# Changing a nanobody at its interface with an acyl-CoA thioester hydrolase

A helix-borne tryptophan, the only one in the chain, was the most distinctive residue of the site studied here. The target was an acyl-CoA thioester hydrolase from Bacteroidota, possibly a single domain of it, and the binder was a nanobody of 120 residues. Every structure and outcome below was computed, with nothing measured in a laboratory.

Target sequence: MIIDEIEIRVRYGETDQMGVVHHGNYALYLEMARTEWLRSLGVSYKEMEDKGIMLPVISMSLNYKKSAFYDEVIKVKTILKKQPSVKIDFDFEITNQKGELLVLANTVLAFINMETKRPIKCPKYILDLIPE

Starting nanobody: QVQLQESGGGLVQAGGSLRLSCAASGSTFRPNGMGWYRQAPGKQRELVAHSLSKNALAYADSVKGRFTISRDNAKNTVYLQMNSLKPEDTAVYYCNAIQRLPGGEPERYWGQGTQVTVSS

Structure prediction before any mutation:
Amino acid sequence: MIIDEIEIRVRYGETDQMGVVHHGNYALYLEMARTEWLRSLGVSYKEMEDKGIMLPVISMSLNYKKSAFYDEVIKVKTILKKQPSVKIDFDFEITNQKGELLVLANTVLAFINMETKRPIKCPKYILDLIPE
Amino acid sequence: QVQLQESGGGLVQAGGSLRLSCAASGSTFRPNGMGWYRQAPGKQRELVAHSLSKNALAYADSVKGRFTISRDNAKNTVYLQMNSLKPEDTAVYYCNAIQRLPGGEPERYWGQGTQVTVSS
């Protein structure tokens, strides 16, 4: 099980007139978190795409527990519980600095060959970076 | 070329503590991740803990809460603090490093291993 955590300071443009983070912006926070999860392994999305492999989201779920507000620092925890196959499955937990749970989320992404448009297994060079 | 040298193993009573160290040779070698595996006699080598970055850590469920991995990048050294040791933790502990240069294939490096024996 691999866990990575990032901190994000909520910016004004991410909030409504009440200073509350718009629900749609959590998807962007999840993207930032899983991108940094891969980067911590030494993998960038750009490099993967340059190699002809894309990693689109095929499903996403978000469960909103409490609001996040402008200028608040939130922590996004990214959790990989099992080795990737054709799919990679991330769990997320978003908390504030008080330790209160704000959002539980999940994304499932699929490895796709950009030329053939077919699903493929997680590339070996990525699998070889995952401990276990 | 790259050498990983473990130290800090030994014999300890159950409930005791040990601290393993692993230094990587070569001042220009900067692996992406460093960590620890272990192998008990007759068993397959298994992950214990791995540090991919300051914030990206992996632990085996069997050691979570008892073992703490840490890393000193300036010294190119990884540490494993092992507390509340159990006889089941008896194994040879291997240092592992993973390096991937941009665009290249990942390379894994292994130490020679250090014996940890936990007596009841």

Residues are numbered sequentially along each chain, not by an antibody scheme. In the starting model, the nanobody's CDR2 loop lay against the target's N-terminal strand and its Ser40, Leu41 and Pro131. CDR3 rested on the helix bearing target Tyr125, Asp128 and Leu129, while its Arg100 formed a salt bridge with target Glu47. Each trial was compared with the parent sequence, meaning the best design up to that point.

Trial 1. With methionine in place of Ala56 in CDR2, the predicted verdict was beneficial. Alanine had touched target Asp4 and hydrogen-bonded to it through the backbone. Methionine lost that bond but reached Ile2, Trp37, Ser40 and Leu41 as well as Asp4, while binder Leu52 gave up Leu41. The long, flexible side chain probably filled a largely nonpolar hollow between strand and helix. Met56 joined the parent sequence.

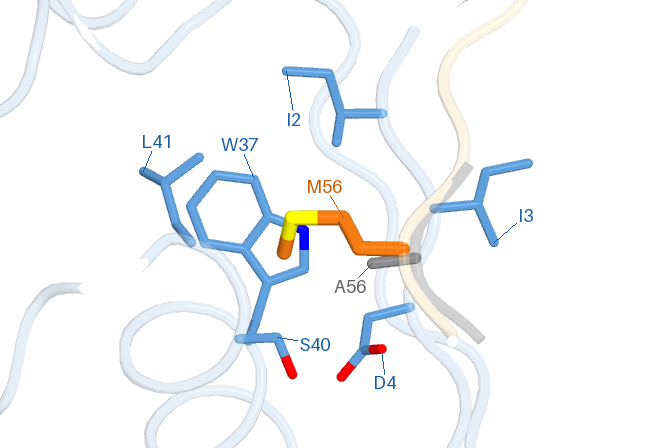
Methionine in place of Ala56 near target Ile2, Asp4, Trp37 and Leu41, with the old side chain gray, the new one orange and target residues blue. The close-ups each come from a single predicted structure, whose polar contacts are dashed; the text goes by what most predictions agree on, which may be fewer bonds.

Trial 2. With tyrosine in place of Met56, the predicted grip on the target was far looser. Methionine had nestled against target Ile2, Trp37 and Leu41, whereas the variant could not be placed reliably. A rigid ring may not have fitted where a bendable chain did. Met56 stayed.

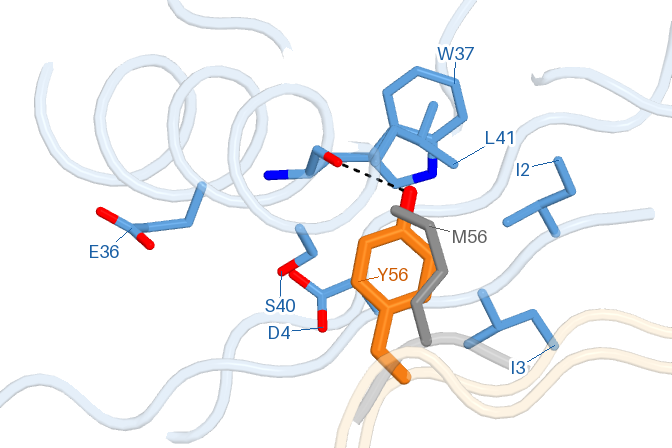
Tyrosine in place of Met56, with target Ile2, Asp4, Trp37, Ser40 and Leu41.

Trial 3. Aspartate in place of Glu105 in CDR3 did essentially nothing to predicted binding. Glutamate had sat near the similarly charged target Asp128, while the shorter aspartate only grazed Tyr125. Any repulsion relieved was apparently minor, and Glu105 remained.

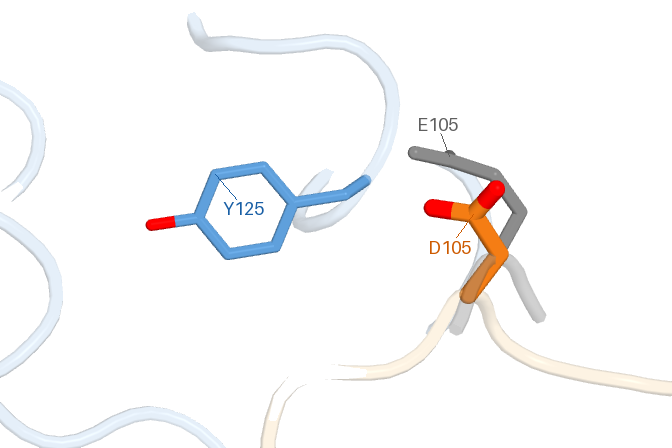
Aspartate in place of Glu105, with target Tyr125.

Trial 4. Phenylalanine in place of Leu52 in CDR2 was judged beneficial in the prediction. Leucine had lain against target Ile2 and Pro131; phenylalanine kept Pro131 and traded Ile2 for Leu41. Its broad ring plausibly spanned the nonpolar surface between those two residues more fully. Phe52 was carried forward.

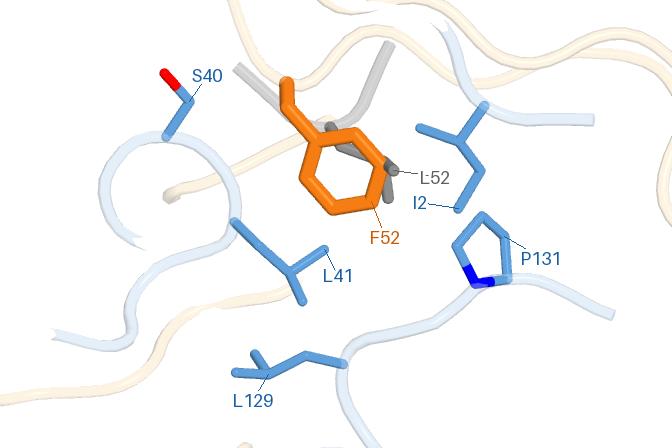
Phenylalanine in place of Leu52, with target Ile2, Leu41 and Pro131.

Trial 5. With arginine in place of Asn55 and tyrosine in place of Met56, the modelled hold was much weaker. In the parent sequence, Asn55 had shared a backbone hydrogen bond with target Glu5, and Met56 had filled the hollow by Trp37. No dependable arrangement emerged for the variant. Tyrosine alone had done similar damage, so arginine's effect remained unknown. Neither change was kept.

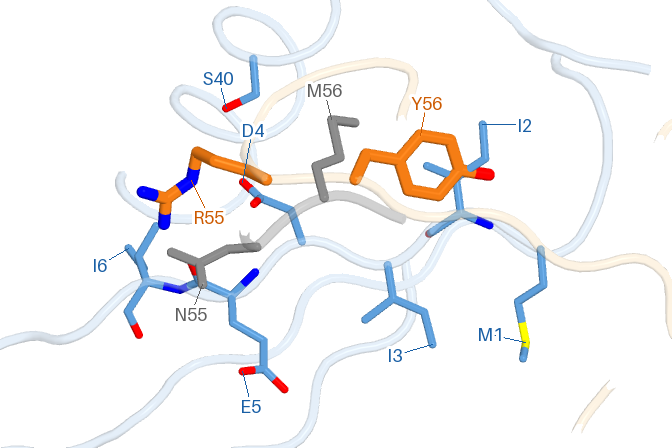
Arginine in place of Asn55 and tyrosine in place of Met56, laid onto the earlier design's pose near target Ile2, Asp4 and Glu5.

Trial 6. Leucine in place of Pro106 in CDR3 sharply reduced predicted binding. Proline had rested on target Tyr125, Asp128 and Leu129, but with leucine the binder's position became uncertain. Since both residues are nonpolar, the loss may have reflected proline's compact shape or its stiffening of the loop. Pro106 stayed.

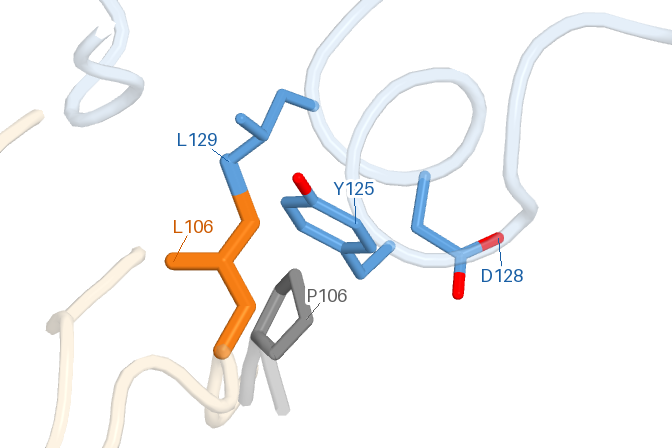
Leucine in place of Pro106, with target Tyr125, Asp128 and Leu129.

Trial 7. For tyrosine in place of Ile98 and leucine in place of Arg108, both in CDR3, the computed verdict was strongly detrimental. Tyrosine kept isoleucine's contact with target Leu129 and added a hydrogen bond to the backbone of Leu41. Leucine lost arginine's bond to the backbone of target Asp128 and found no lasting partner. Binder Phe52 gained Ile2, but Arg100 left Leu129 and Pro106 left Asp128. The bulky ring may have displaced the loop, although neither change was isolated. Both were dropped.

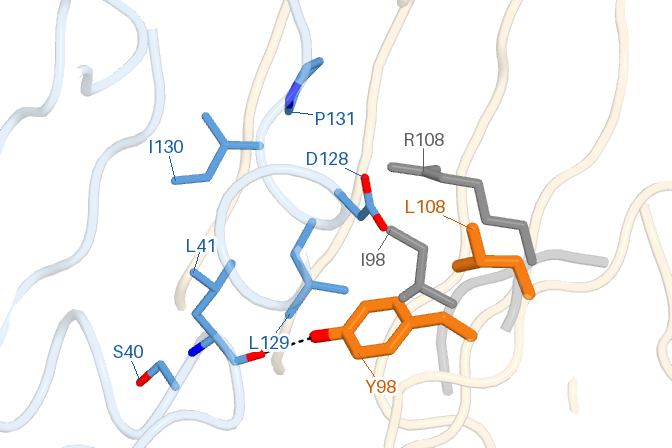
Tyrosine in place of Ile98 and leucine in place of Arg108, with target Leu41, Asp128 and Leu129.

Trial 8. With aspartate in place of both Asn55 and Glu105, the expected grip was far looser. Asn55 had paired with the backbone of target Glu5 and Glu105 had lain near Asp128, but the variant had no trustworthy pose. Asp105 alone had been neutral in an earlier parent sequence, so suspicion fell on Asp55, whose charge might have been repelled by target Asp4 and Glu5. The parent sequence stood.

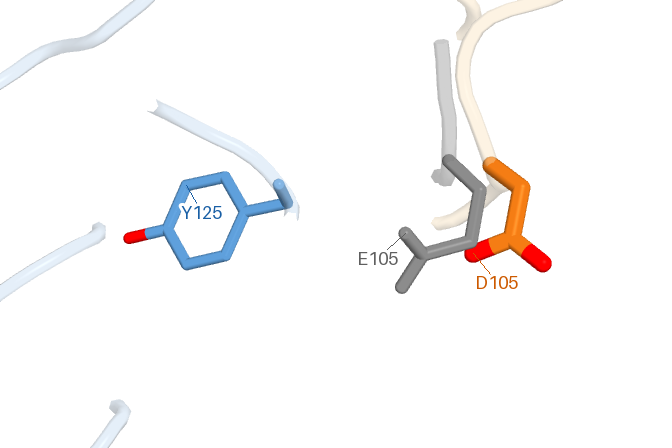
Aspartate in place of Glu105, laid onto the earlier design's pose near target Tyr125.

Trial 9. Isoleucine in place of Thr28 in CDR1 left predicted binding about where it was. Neither side chain touched the target consistently, so the added nonpolar surface presumably had nothing to cover. Thr28 was retained.

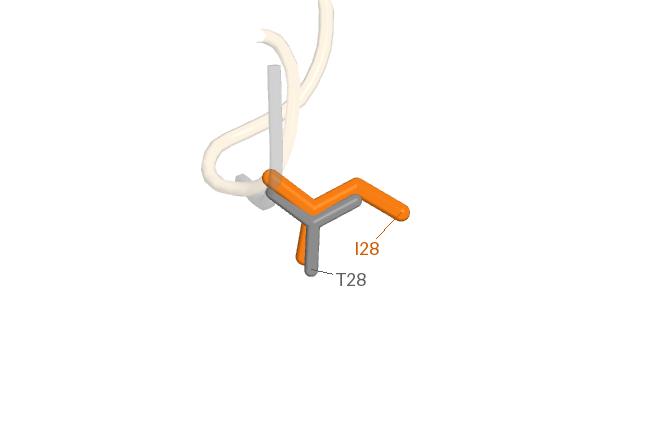
Isoleucine in place of Thr28, with no target residue close enough to be drawn.

Trial 10. Leucine in place of both Phe52 and Ala58 in CDR2 drew a detrimental prediction. Position 52 exchanged target Leu41 for Ile2 while keeping Pro131. Leu58 added Met1 and Pro131 to alanine's contact with Ile2, but binder Leu57 lost its backbone hydrogen bond with target Ile3. The extra packing apparently did not make up for the lost ring and strand pairing. Neither change was adopted.

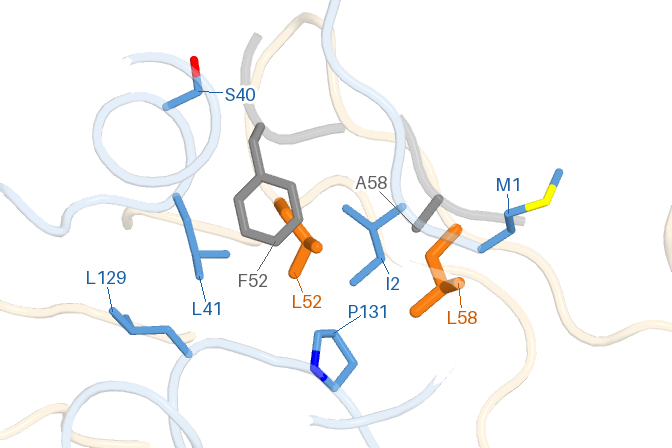
Leucine in place of Phe52 and Ala58, with target Met1, Ile2, Leu41 and Pro131.

Trial 11. With valine in place of Glu107 and lysine in place of Arg108 in CDR3, the predicted grip was tighter. Position 107 had no persistent contact before or after, and lysine merely brushed target Asp128, whose backbone arginine had hydrogen-bonded. These contacts did not explain the gain, and neither change could take the credit alone. Both entered the parent sequence.

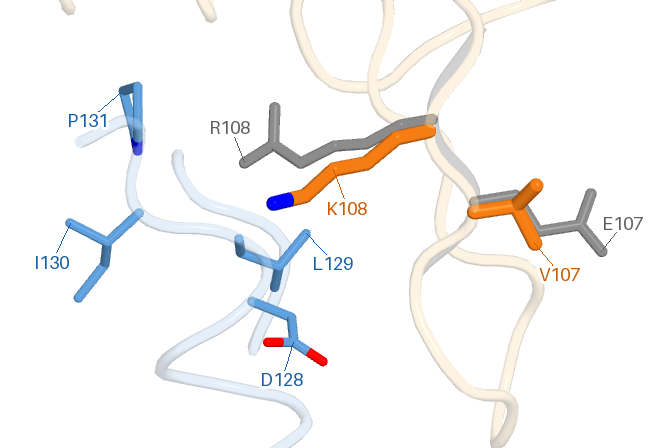
Valine in place of Glu107 and lysine in place of Arg108, with target Asp128, Leu129 and Pro131.

Trial 12. Leucine in place of Phe52, this time alone, greatly reduced predicted binding. The side chain again kept target Pro131 and swapped Leu41 for Ile2, while binder Ser53 gained a contact with target Ser40. Together with trial 4, this supported the value of a ring reaching Leu41. Phe52 stayed.

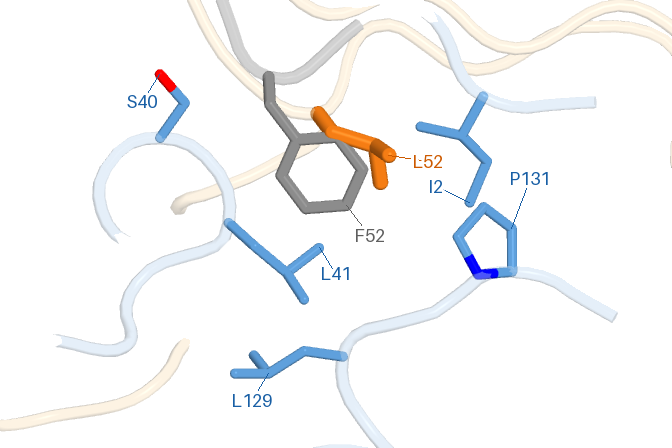
Leucine in place of Phe52, with target Ile2, Ser40, Leu41 and Pro131.

Trial 13. For asparagine in place of Ile98, the modelled verdict was severely detrimental. Isoleucine had leaned on target Leu129, whereas asparagine made no stable contact. A polar amide was probably a poor partner for that leucine. Ile98 was kept.

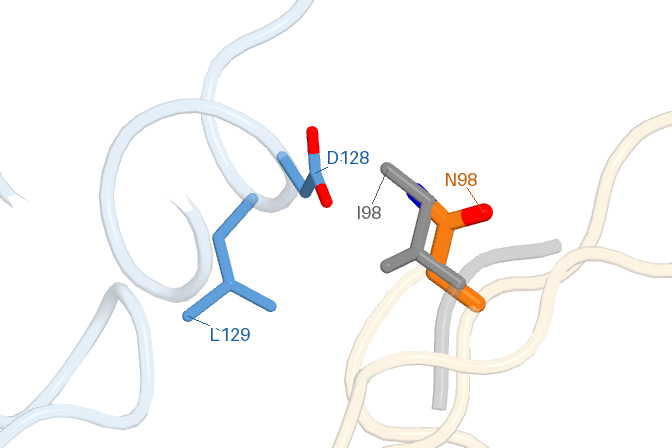
Asparagine in place of Ile98, with target Asp128 and Leu129.

Trial 14. With alanine in place of Gly103 in CDR3, the computed grip was no tighter or looser. Both residues only skimmed target Glu47 and Lys51, so a methyl group seemed to matter little at this polar edge. Gly103 remained.

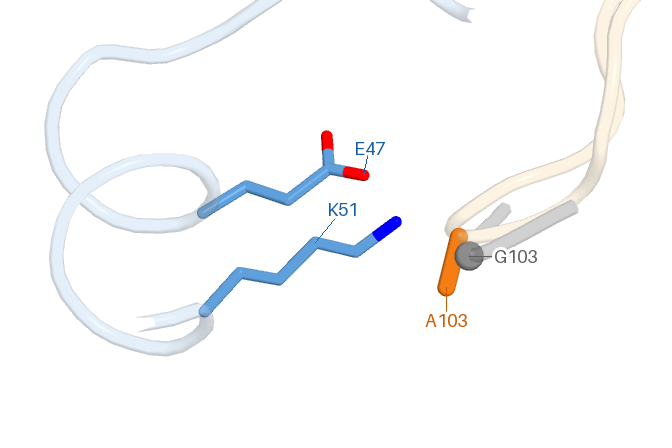
Alanine in place of Gly103, with target Glu47 and Lys51.

Trial 15. Tryptophan in place of Tyr59 in CDR2 made essentially no difference to predicted binding. Tyrosine had hardly met target Met1, while tryptophan lay against Met1 and Ile3 and formed a backbone hydrogen bond with Met1. The new contacts did not account for the flat result, though a chain end may be too mobile to offer much. Tyr59 stayed.

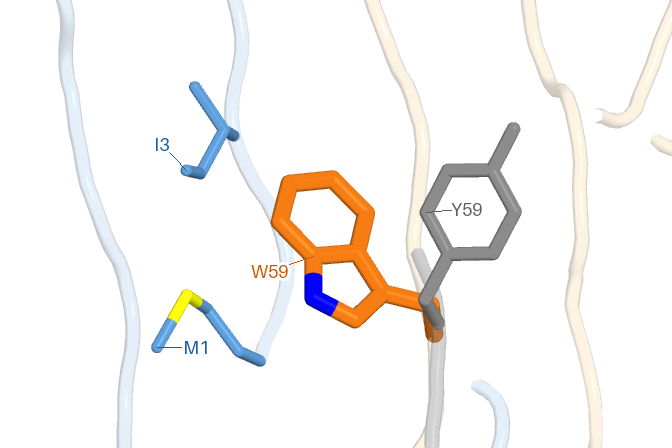
Tryptophan in place of Tyr59, with target Met1 and Ile3.

The best design overall came from trial 11 and carried Phe52, Met56, Val107 and Lys108. It was predicted to bind far better than the starting nanobody, with moderate confidence in its modelled interface.

Final nanobody: QVQLQESGGGLVQAGGSLRLSCAASGSTFRPNGMGWYRQAPGKQRELVAHSFSKNMLAYADSVKGRFTISRDNAKNTVYLQMNSLKPEDTAVYYCNAIQRLPGGEPVKYWGQGTQVTVSS

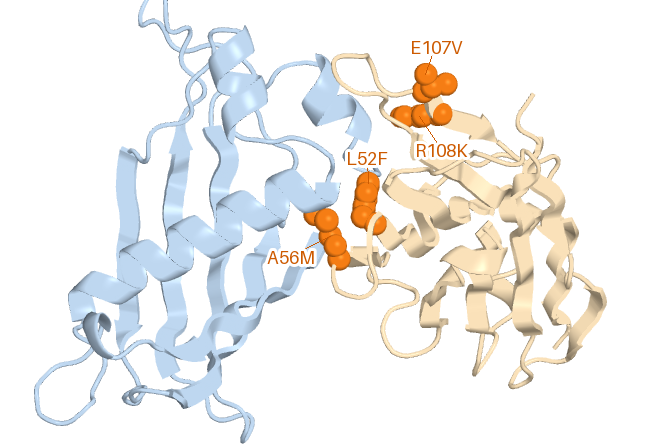
The whole final complex, with the target pale blue, the binder pale orange and side chains that differ from the start as orange spheres.

For this target, the predictions favored well-fitted nonpolar side chains. In CDR2, that meant a flexible methionine at 56 beside target Ile2, Trp37 and Leu41, and an aromatic ring at 52 between Leu41 and Pro131. In CDR3, it meant isoleucine at 98 against target Leu129 and proline at 106 on the Tyr125 helix. The pairing of binder Leu57 with target Ile3 and the salt bridge from Arg100 to Glu47 persisted, though neither position was varied. Val107 and Lys108 were favored as a pair, for unclear reasons.

The predictions argued against tyrosine at 56, leucine at 52 or 106 and asparagine at 98, and less certainly against an acid at 55 or a bulky ring at 98. The changes tried singly at 28, 59, 103 and 105 offered no predicted gain, even when they added contacts.